# Mutating an antibody Fv against the KHA domain of rice AKT2

The target was the KHA domain of the potassium channel AKT2 from *Oryza sativa* subsp. *japonica*.

Target sequence: RVSIYRGHPFVRNRSSEAGKLINLPGTMEEFRIIIEEKLKVDARKTLIMNDEGAEIDSIDVIRDNDKLFIVTEEHMTAVASMDSVSGS

Starting antibody Fv: VH: QVQLVQSGAEVKKPGASVKVSCKASGYTFTDHNIHWVRQAPGQGLEWMGYINPKNGDTKYAQNFQDRVTMTRDTSISTAYMELSRLRSDDTAVYYCARANEFIGDYTFDYWGQGTTVTVSS VL: DIVMSQSPSSLSASVGDRVTITCKSSQSIFHRRARIYFLAWYQQKPGKSPKLLIYWVKLLESGVPDRFSGSGSGTDFTLTISSLQPEDFATYYCQQALNLATFGQGTKLEIK

The two are predicted to dock like this:
Amino acid sequence: RVSIYRGHPFVRNRSSEAGKLINLPGTMEEFRIIIEEKLKVDARKTLIMNDEGAEIDSIDVIRDNDKLFIVTEEHMTAVASMDSVSGS
Amino acid sequence: QVQLVQSGAEVKKPGASVKVSCKASGYTFTDHNIHWVRQAPGQGLEWMGYINPKNGDTKYAQNFQDRVTMTRDTSISTAYMELSRLRSDDTAVYYCARANEFIGDYTFDYWGQGTTVTVSS
Amino acid sequence: DIVMSQSPSSLSASVGDRVTITCKSSQSIFHRRARIYFLAWYQQKPGKSPKLLIYWVKLLESGVPDRFSGSGSGTDFTLTISSLQPEDFATYYCQQALNLATFGQGTKLEIK
């Protein structure tokens, strides 16, 4: 079993909306279907991260009791760097 | 559908206490922290602190630390802010506000209507 | 403590005008690990509570008209209203949300 959360692991607080506890499926495609159903997001436009901010792209690296964070398009639109001044 | 409804206006004397309520509806009360922000007449917004309604944990702004108490009652989805040892410069509108922690712990997507507290001698 | 400074303190404008309000933070409000600036804008009409307009510098809150926009980086941020409407006359606050909550002093936008 794993817990899934909407939002970036370093933005949301532990006091925010509780995660959704799910049984981990056998494939990433099945996992994205569960993510869309439970979190009401477009899973095609998400990144999956662990609680340390590492991107997860394979079902095989997910362990029992992992906390997984589903980073949505809003965050990716807002991403900046300390020196991001070109082009905008 | 999300709504925060606050208790009515209060008139107090210096040295008294005031307790303002904030009743939440339209969402799961324990999923979001409730913050308190005040606004003195003609002035800007001043953050006072928050309560986590799930476990009752609080954090207070330093200049309110020794005078403010924030509590909640989860059975009626209500948060409370009590400010003691009132002074005339505590005259303000007091707001409760809901954090949207998806966006950030200190970003407030819904606000109560405000409670006017007047402290006069 | 992170101090937020707004400019101007007030301005007068006409319906249809383009207005720009600036906000400067006393130190960086960039979250290095999340790679975003924690900067929000609120609108407050007389006798009403504040309303969230913009978060993360440039993301519009649901229901906010697209004539509102935000920009900025480093310590300098702007709110722009591209074509001022009668309902936009209000006080506007910037707010940092990186370390506690600190608001700018406000910018009062009045009818000319």

All structures and binding effects described here, however plausible, were computed rather than measured.

## 1. Heavy-chain F102W + light-chain L59I

Heavy-chain F102W + light-chain L59I (numbered sequentially along each chain) was predicted to bind slightly more tightly than the starting design. In CDR-H3, Trp102 rested against target Arg6 and Gly7, as phenylalanine had. In CDR-L2, Ile59 kept leucine's contacts with target Glu74 and Ala78 and added Thr77 on the same helix. Either the larger ring or the different branching may have improved the fit. This variant became the template, the design on which further mutations were made.

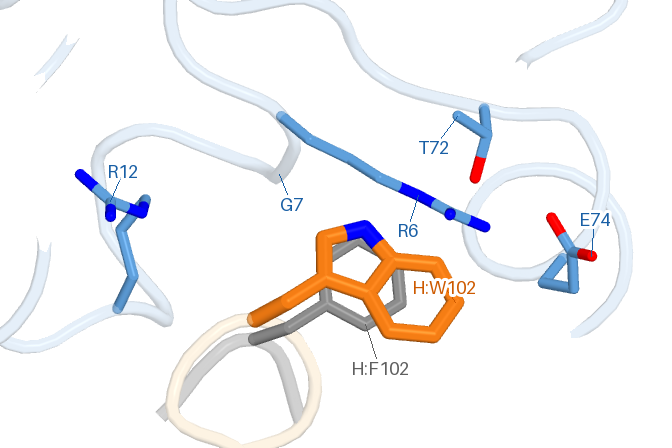
Heavy-chain F102W beside target Arg6, Gly7, Arg12, Thr72 and Glu74, with the old side chain gray, the new one orange and target residues blue. Only one of the repeated predictions is pictured each time, with dashes for its possible hydrogen bonds; only those that persist from model to model count as bonds in the text.

## 2. Light-chain Y37I

Light-chain Y37I left predicted binding about the same, so the template was kept. Both tyrosine and isoleucine at this CDR-L1 position lay against target Ala80, suggesting that its small methyl group did not need an aromatic partner.

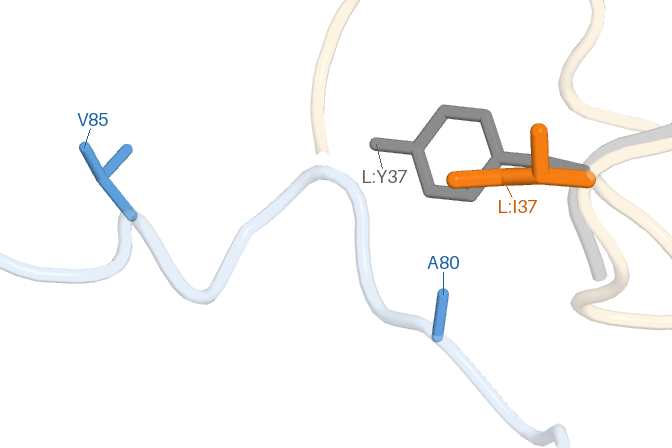
Light-chain Y37I with target Ala80 and Val85.

## 3. Light-chain H31N + E61Q

With light-chain H31N + E61Q, the antibody was predicted to bind more tightly, and both mutations entered the template. In CDR-L1, Asn31 preserved histidine's hydrogen bond to the backbone of target Phe10 but gave up its packing there. Nearby, light-chain Ala34 gained contact with target His8, and light-chain Ile36 with target Val79. Position 61 in CDR-L2 had no stable target contact before or after. A smaller residue at 31 may have let the loop settle, although this variant could not separate the mutations.

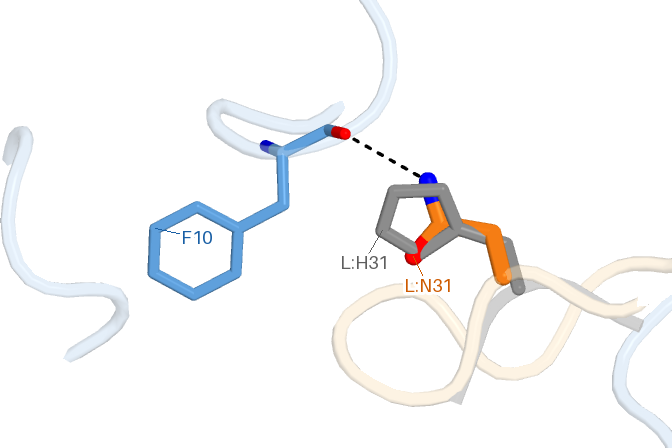
Light-chain H31N with target Phe10.

## 4. Light-chain Y37I

On the updated template, light-chain Y37I again made little difference to predicted binding and was not adopted. Isoleucine only grazed target Ala80, where tyrosine had packed. Contacts gained elsewhere, including a hydrogen bond from heavy-chain Trp102 to target Glu17, may have compensated.

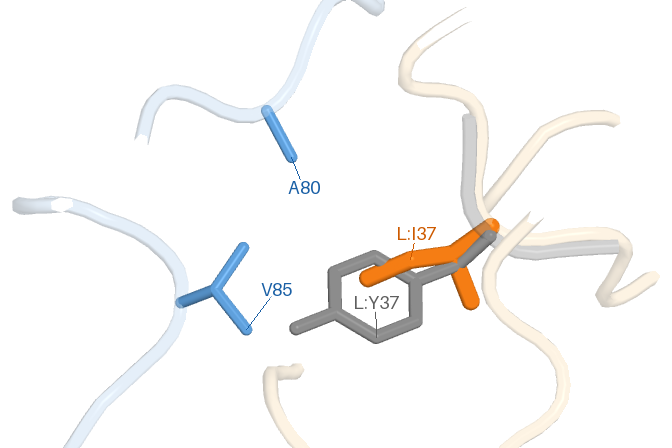
Light-chain Y37I beside target Ala80 and Val85.

## 5. Heavy-chain W102F

The reversion heavy-chain W102F was predicted to bind more weakly, so tryptophan stayed. Phenylalanine still met target Arg6 and also reached Glu17, while light-chain Ala34 lost its packing against target His8 and Phe10. This isolated a preference for tryptophan, though the contacts at position 102 did not explain it.

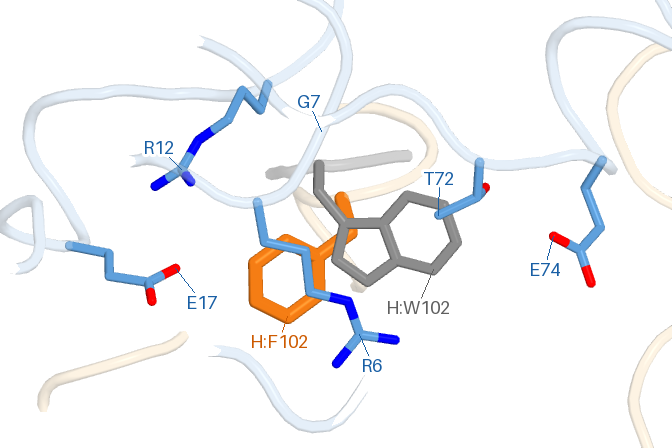
Heavy-chain W102F with target Arg6, Gly7, Arg12, Glu17, Thr72 and Glu74.

## 6. Heavy-chain G104T + D105P

Heavy-chain G104T + D105P was predicted to bind far more weakly and was discarded. In the template's CDR-H3, Gly104 brushed target Val11, while Asp105 lay against target Asn13 and hydrogen-bonded to its backbone. The variant could not be placed reliably on the target. Replacing flexible glycine and introducing proline both restrict a backbone, so the pair may have distorted the loop, but neither could be blamed alone.

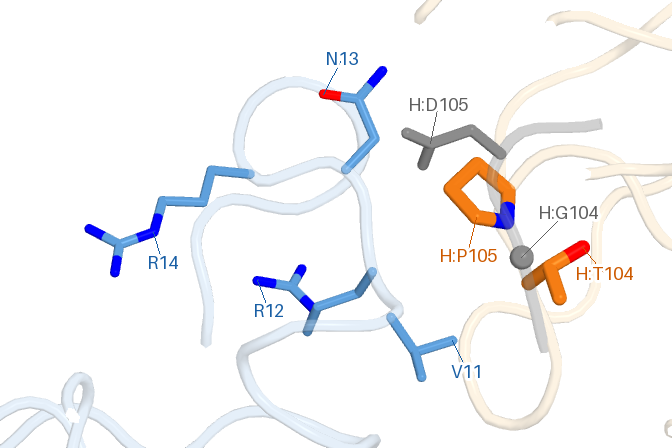
Heavy-chain G104T + D105P with target Val11, Arg12, Asn13 and Arg14.

## 7. Heavy-chain D31Y + D105I

Heavy-chain D31Y + D105I was predicted to bind about as tightly as the template, which stayed unchanged. In CDR-H1, Tyr31 packed against target Glu17 and Ala18, which aspartate had only skimmed. In CDR-H3, Ile105 still touched target Asn13, but the hydrogen bond was gone. Added packing may have offset the lost polar contact.

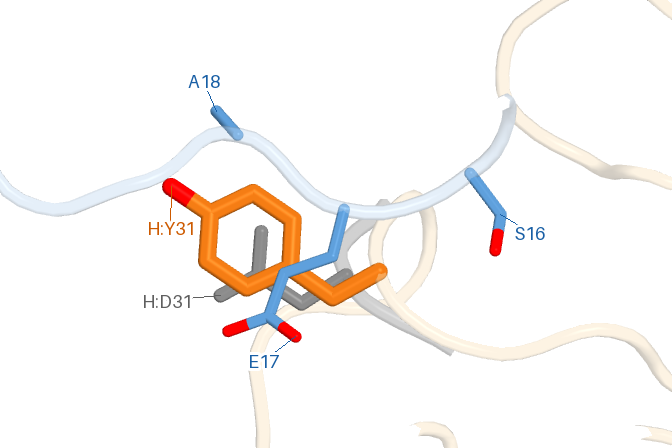
Heavy-chain D31Y with target Ser16, Glu17 and Ala18.

## 8. Heavy-chain H32D

The variant carrying heavy-chain H32D was predicted to bind more tightly and became the template. Histidine at this CDR-H1 position had scarcely reached target Ser16, whereas aspartate formed a salt bridge with target Arg6. That arginine also gained a salt bridge to heavy-chain Glu101 and a hydrogen bond to the backbone of heavy-chain Asp31. The added negative charge probably helped gather these groups around its positive side chain.

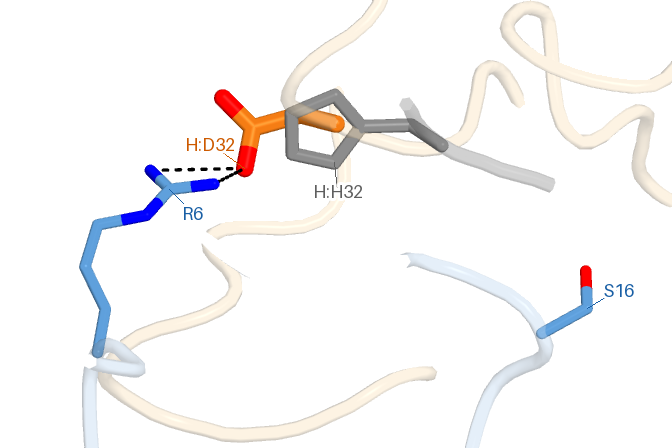
Heavy-chain H32D with target Arg6 and Ser16.

## 9. Heavy-chain D31E

Heavy-chain D31E tightened predicted binding further and was carried forward. Aspartate had formed a salt bridge with target Lys20, meeting target Arg6 through packing and a backbone hydrogen bond. Glutamate made salt bridges to both, plausibly because its extra methylene extended the charge's reach. The surrounding network also shifted: heavy-chain Asp32 lost its bridge to target Arg6, while heavy-chain Asp105 gained one to target Arg12.

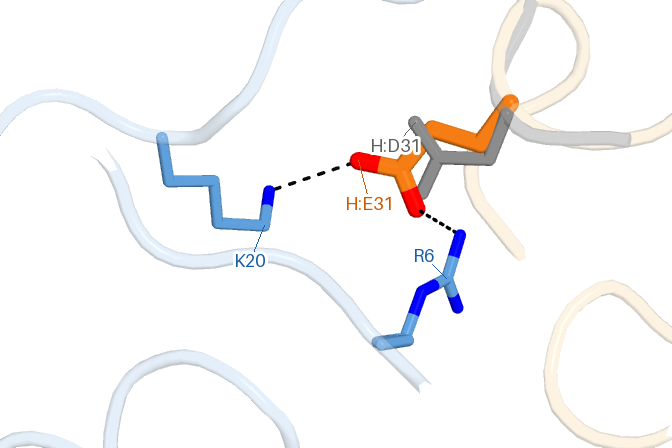
Heavy-chain D31E with target Arg6 and Lys20.

## 10. Light-chain Q61E

After the reversion light-chain Q61E, predicted binding was essentially unchanged, and the template kept glutamine. Neither residue engaged the target consistently. This suggested that light-chain H31N had supplied the gain in variant 3, although the template had changed since then.

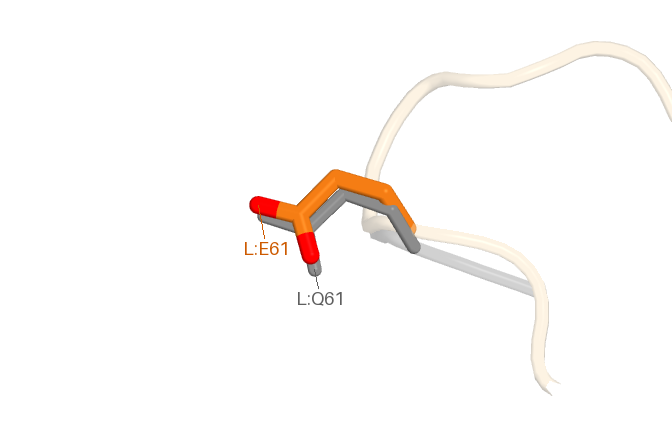
Light-chain Q61E, with no target residue near enough to be drawn.

## 11. Heavy-chain W102F

Repeated on this template, heavy-chain W102F was once more predicted to bind more weakly and was dropped. By now, Trp102 contacted target Arg6, Gly7, Leu39, Val41, Ile70 and Thr72. Phenylalanine lost Leu39 and Ile70 from that set, suggesting that the larger indole ring covered this hydrophobic patch more fully.

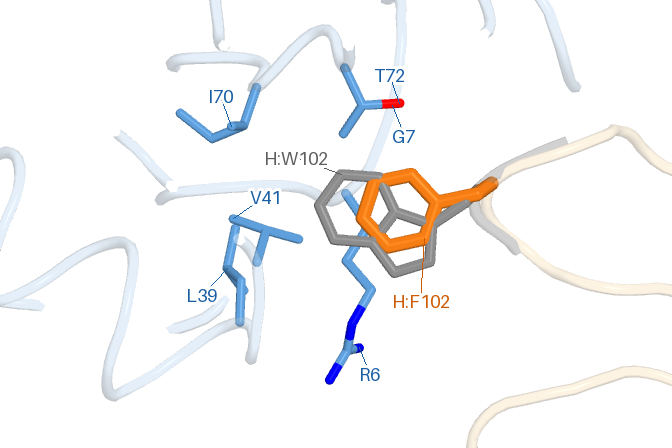
Heavy-chain W102F with target Arg6, Gly7, Leu39, Val41, Ile70 and Thr72.

## 12. Heavy-chain E31W + light-chain N31Y

The combination heavy-chain E31W + light-chain N31Y was predicted to bind much more weakly and was set aside. Heavy-chain Trp31 lay against target Arg6, Ala18 and Lys20 but could not replace glutamate's salt bridges. Light-chain Tyr31 touched target Arg14, and asparagine's hydrogen bond to the backbone of target Phe10 disappeared. The antibody also shifted on the target. Trading these polar interactions for bulk probably did the harm, though each mutation's share was unknown.

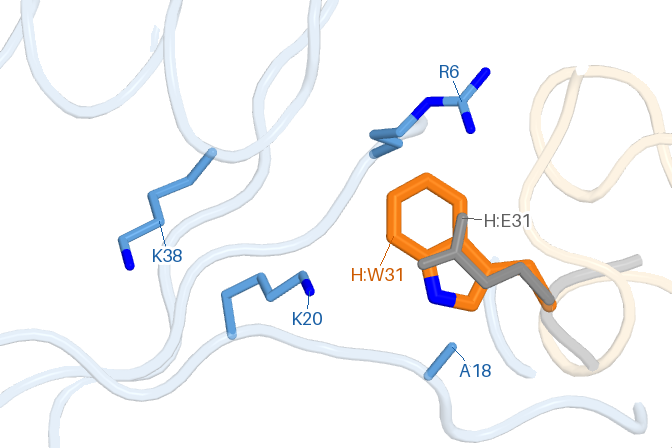
Heavy-chain E31W with target Arg6, Ala18, Lys20 and Lys38.

## 13. Heavy-chain D105F

Heavy-chain D105F greatly weakened predicted binding, so aspartate remained. Asp105 had made a salt bridge with target Arg12 and a hydrogen bond to the backbone of target Asn13. With phenylalanine, whose side chain can make neither, no dependable model of the complex emerged. Isoleucine had been tolerated in variant 7, alongside another mutation and before that salt bridge appeared, so the penalty may have reflected the ring's bulk, a newer reliance on charge, or both.

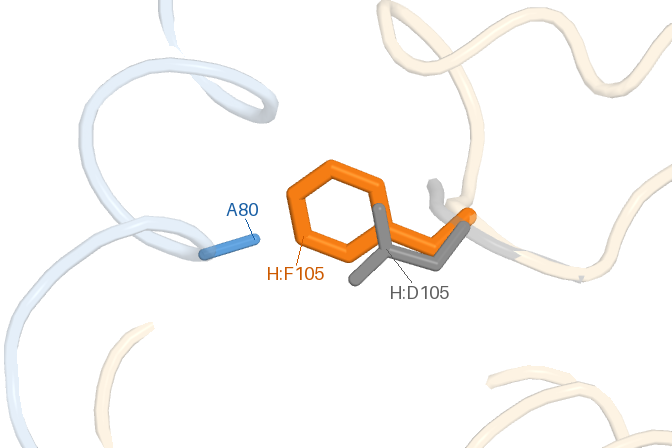
Heavy-chain D105F, with the previous binder laid onto the new pose and target Ala80 drawn.

## 14. Heavy-chain E101D

With heavy-chain E101D, the antibody was predicted to bind about equally well, and the template stood. Like glutamate, aspartate at this CDR-H3 position formed a salt bridge with target Arg6 and sat near the like charge of target Glu17. It added a bridge to target Arg12, but light-chain Phe30, Arg35 and Tyr37 lost contacts with target Ala80, perhaps cancelling the benefit.

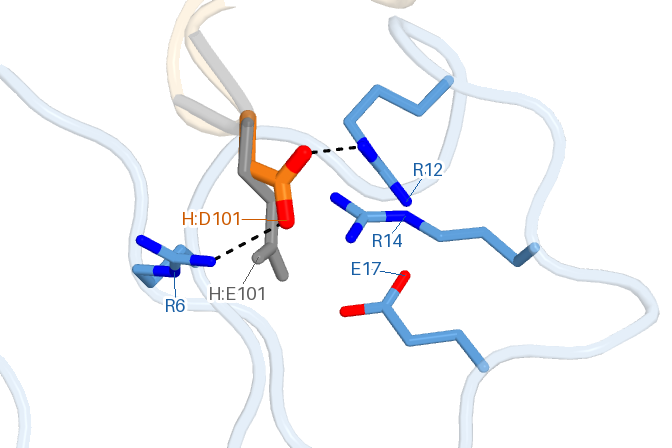
Heavy-chain E101D with target Arg6, Arg12, Arg14 and Glu17.

## 15. Heavy-chain N52Y

Heavy-chain N52Y was predicted to bind more weakly and was not kept. In CDR-H2, asparagine had made only glancing contact with target Ser16, whereas tyrosine packed against target Arg14 and hydrogen-bonded to it. However, heavy-chain Asp105 lost its salt bridge to target Arg12, which may have outweighed the new contacts.

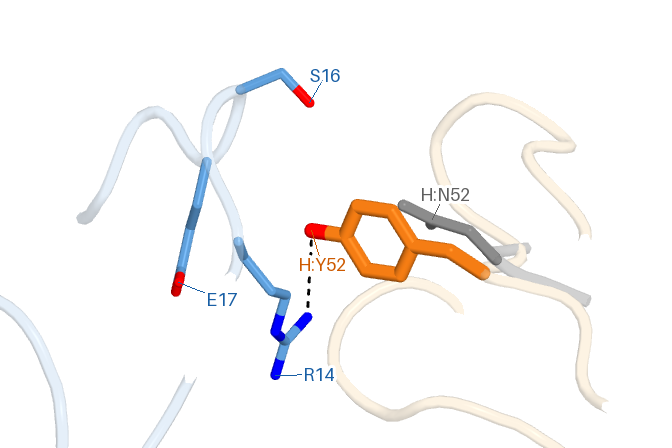
Heavy-chain N52Y with target Arg14, Ser16 and Glu17.

## The final design and what the predictions favored

Variant 9 was the best overall and was predicted to bind far more tightly than the starting design. It carried heavy-chain D31E + H32D + F102W and light-chain H31N + L59I + E61Q.

Final sequence: VH: QVQLVQSGAEVKKPGASVKVSCKASGYTFTEDNIHWVRQAPGQGLEWMGYINPKNGDTKYAQNFQDRVTMTRDTSISTAYMELSRLRSDDTAVYYCARANEWIGDYTFDYWGQGTTVTVSS VL: DIVMSQSPSSLSASVGDRVTITCKSSQSIFNRRARIYFLAWYQQKPGKSPKLLIYWVKILQSGVPDRFSGSGSGTDFTLTISSLQPEDFATYYCQQALNLATFGQGTKLEIK

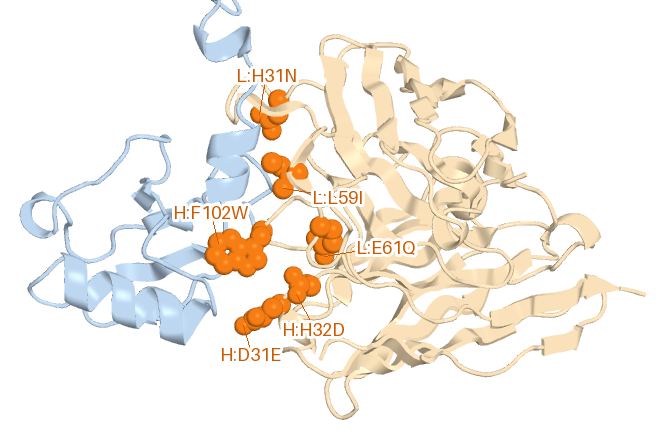
The whole final complex, with the target pale blue, the binder pale orange and side chains that differ from the start as orange spheres.

On the heavy chain, the predictions favored acidic side chains facing target Arg6, Arg12 and Lys20: glutamate at 31, aspartate at 32 and 105, and either acid at 101. They also favored tryptophan over phenylalanine at 102, over the hydrophobic patch of target Leu39, Val41 and Ile70.

On the light chain, they appeared to favor a compact hydrogen-bonding residue, Asn31, at the backbone of target Phe10. Light-chain Ile36, Trp56 and Ile59 provided nonpolar packing along the target helix from Glu74 to Ala78, though their individual contributions were not tested. Light-chain position 37 accepted tyrosine or isoleucine, and 61 accepted glutamate or glutamine.

The predictions argued against phenylalanine at heavy-chain 105, threonine and proline together at heavy-chain 104 and 105, tyrosine at heavy-chain 52, and large aromatics at position 31 of both chains at once. Extra packing was a poor trade when it came with the loss of salt bridges to the target's basic residues.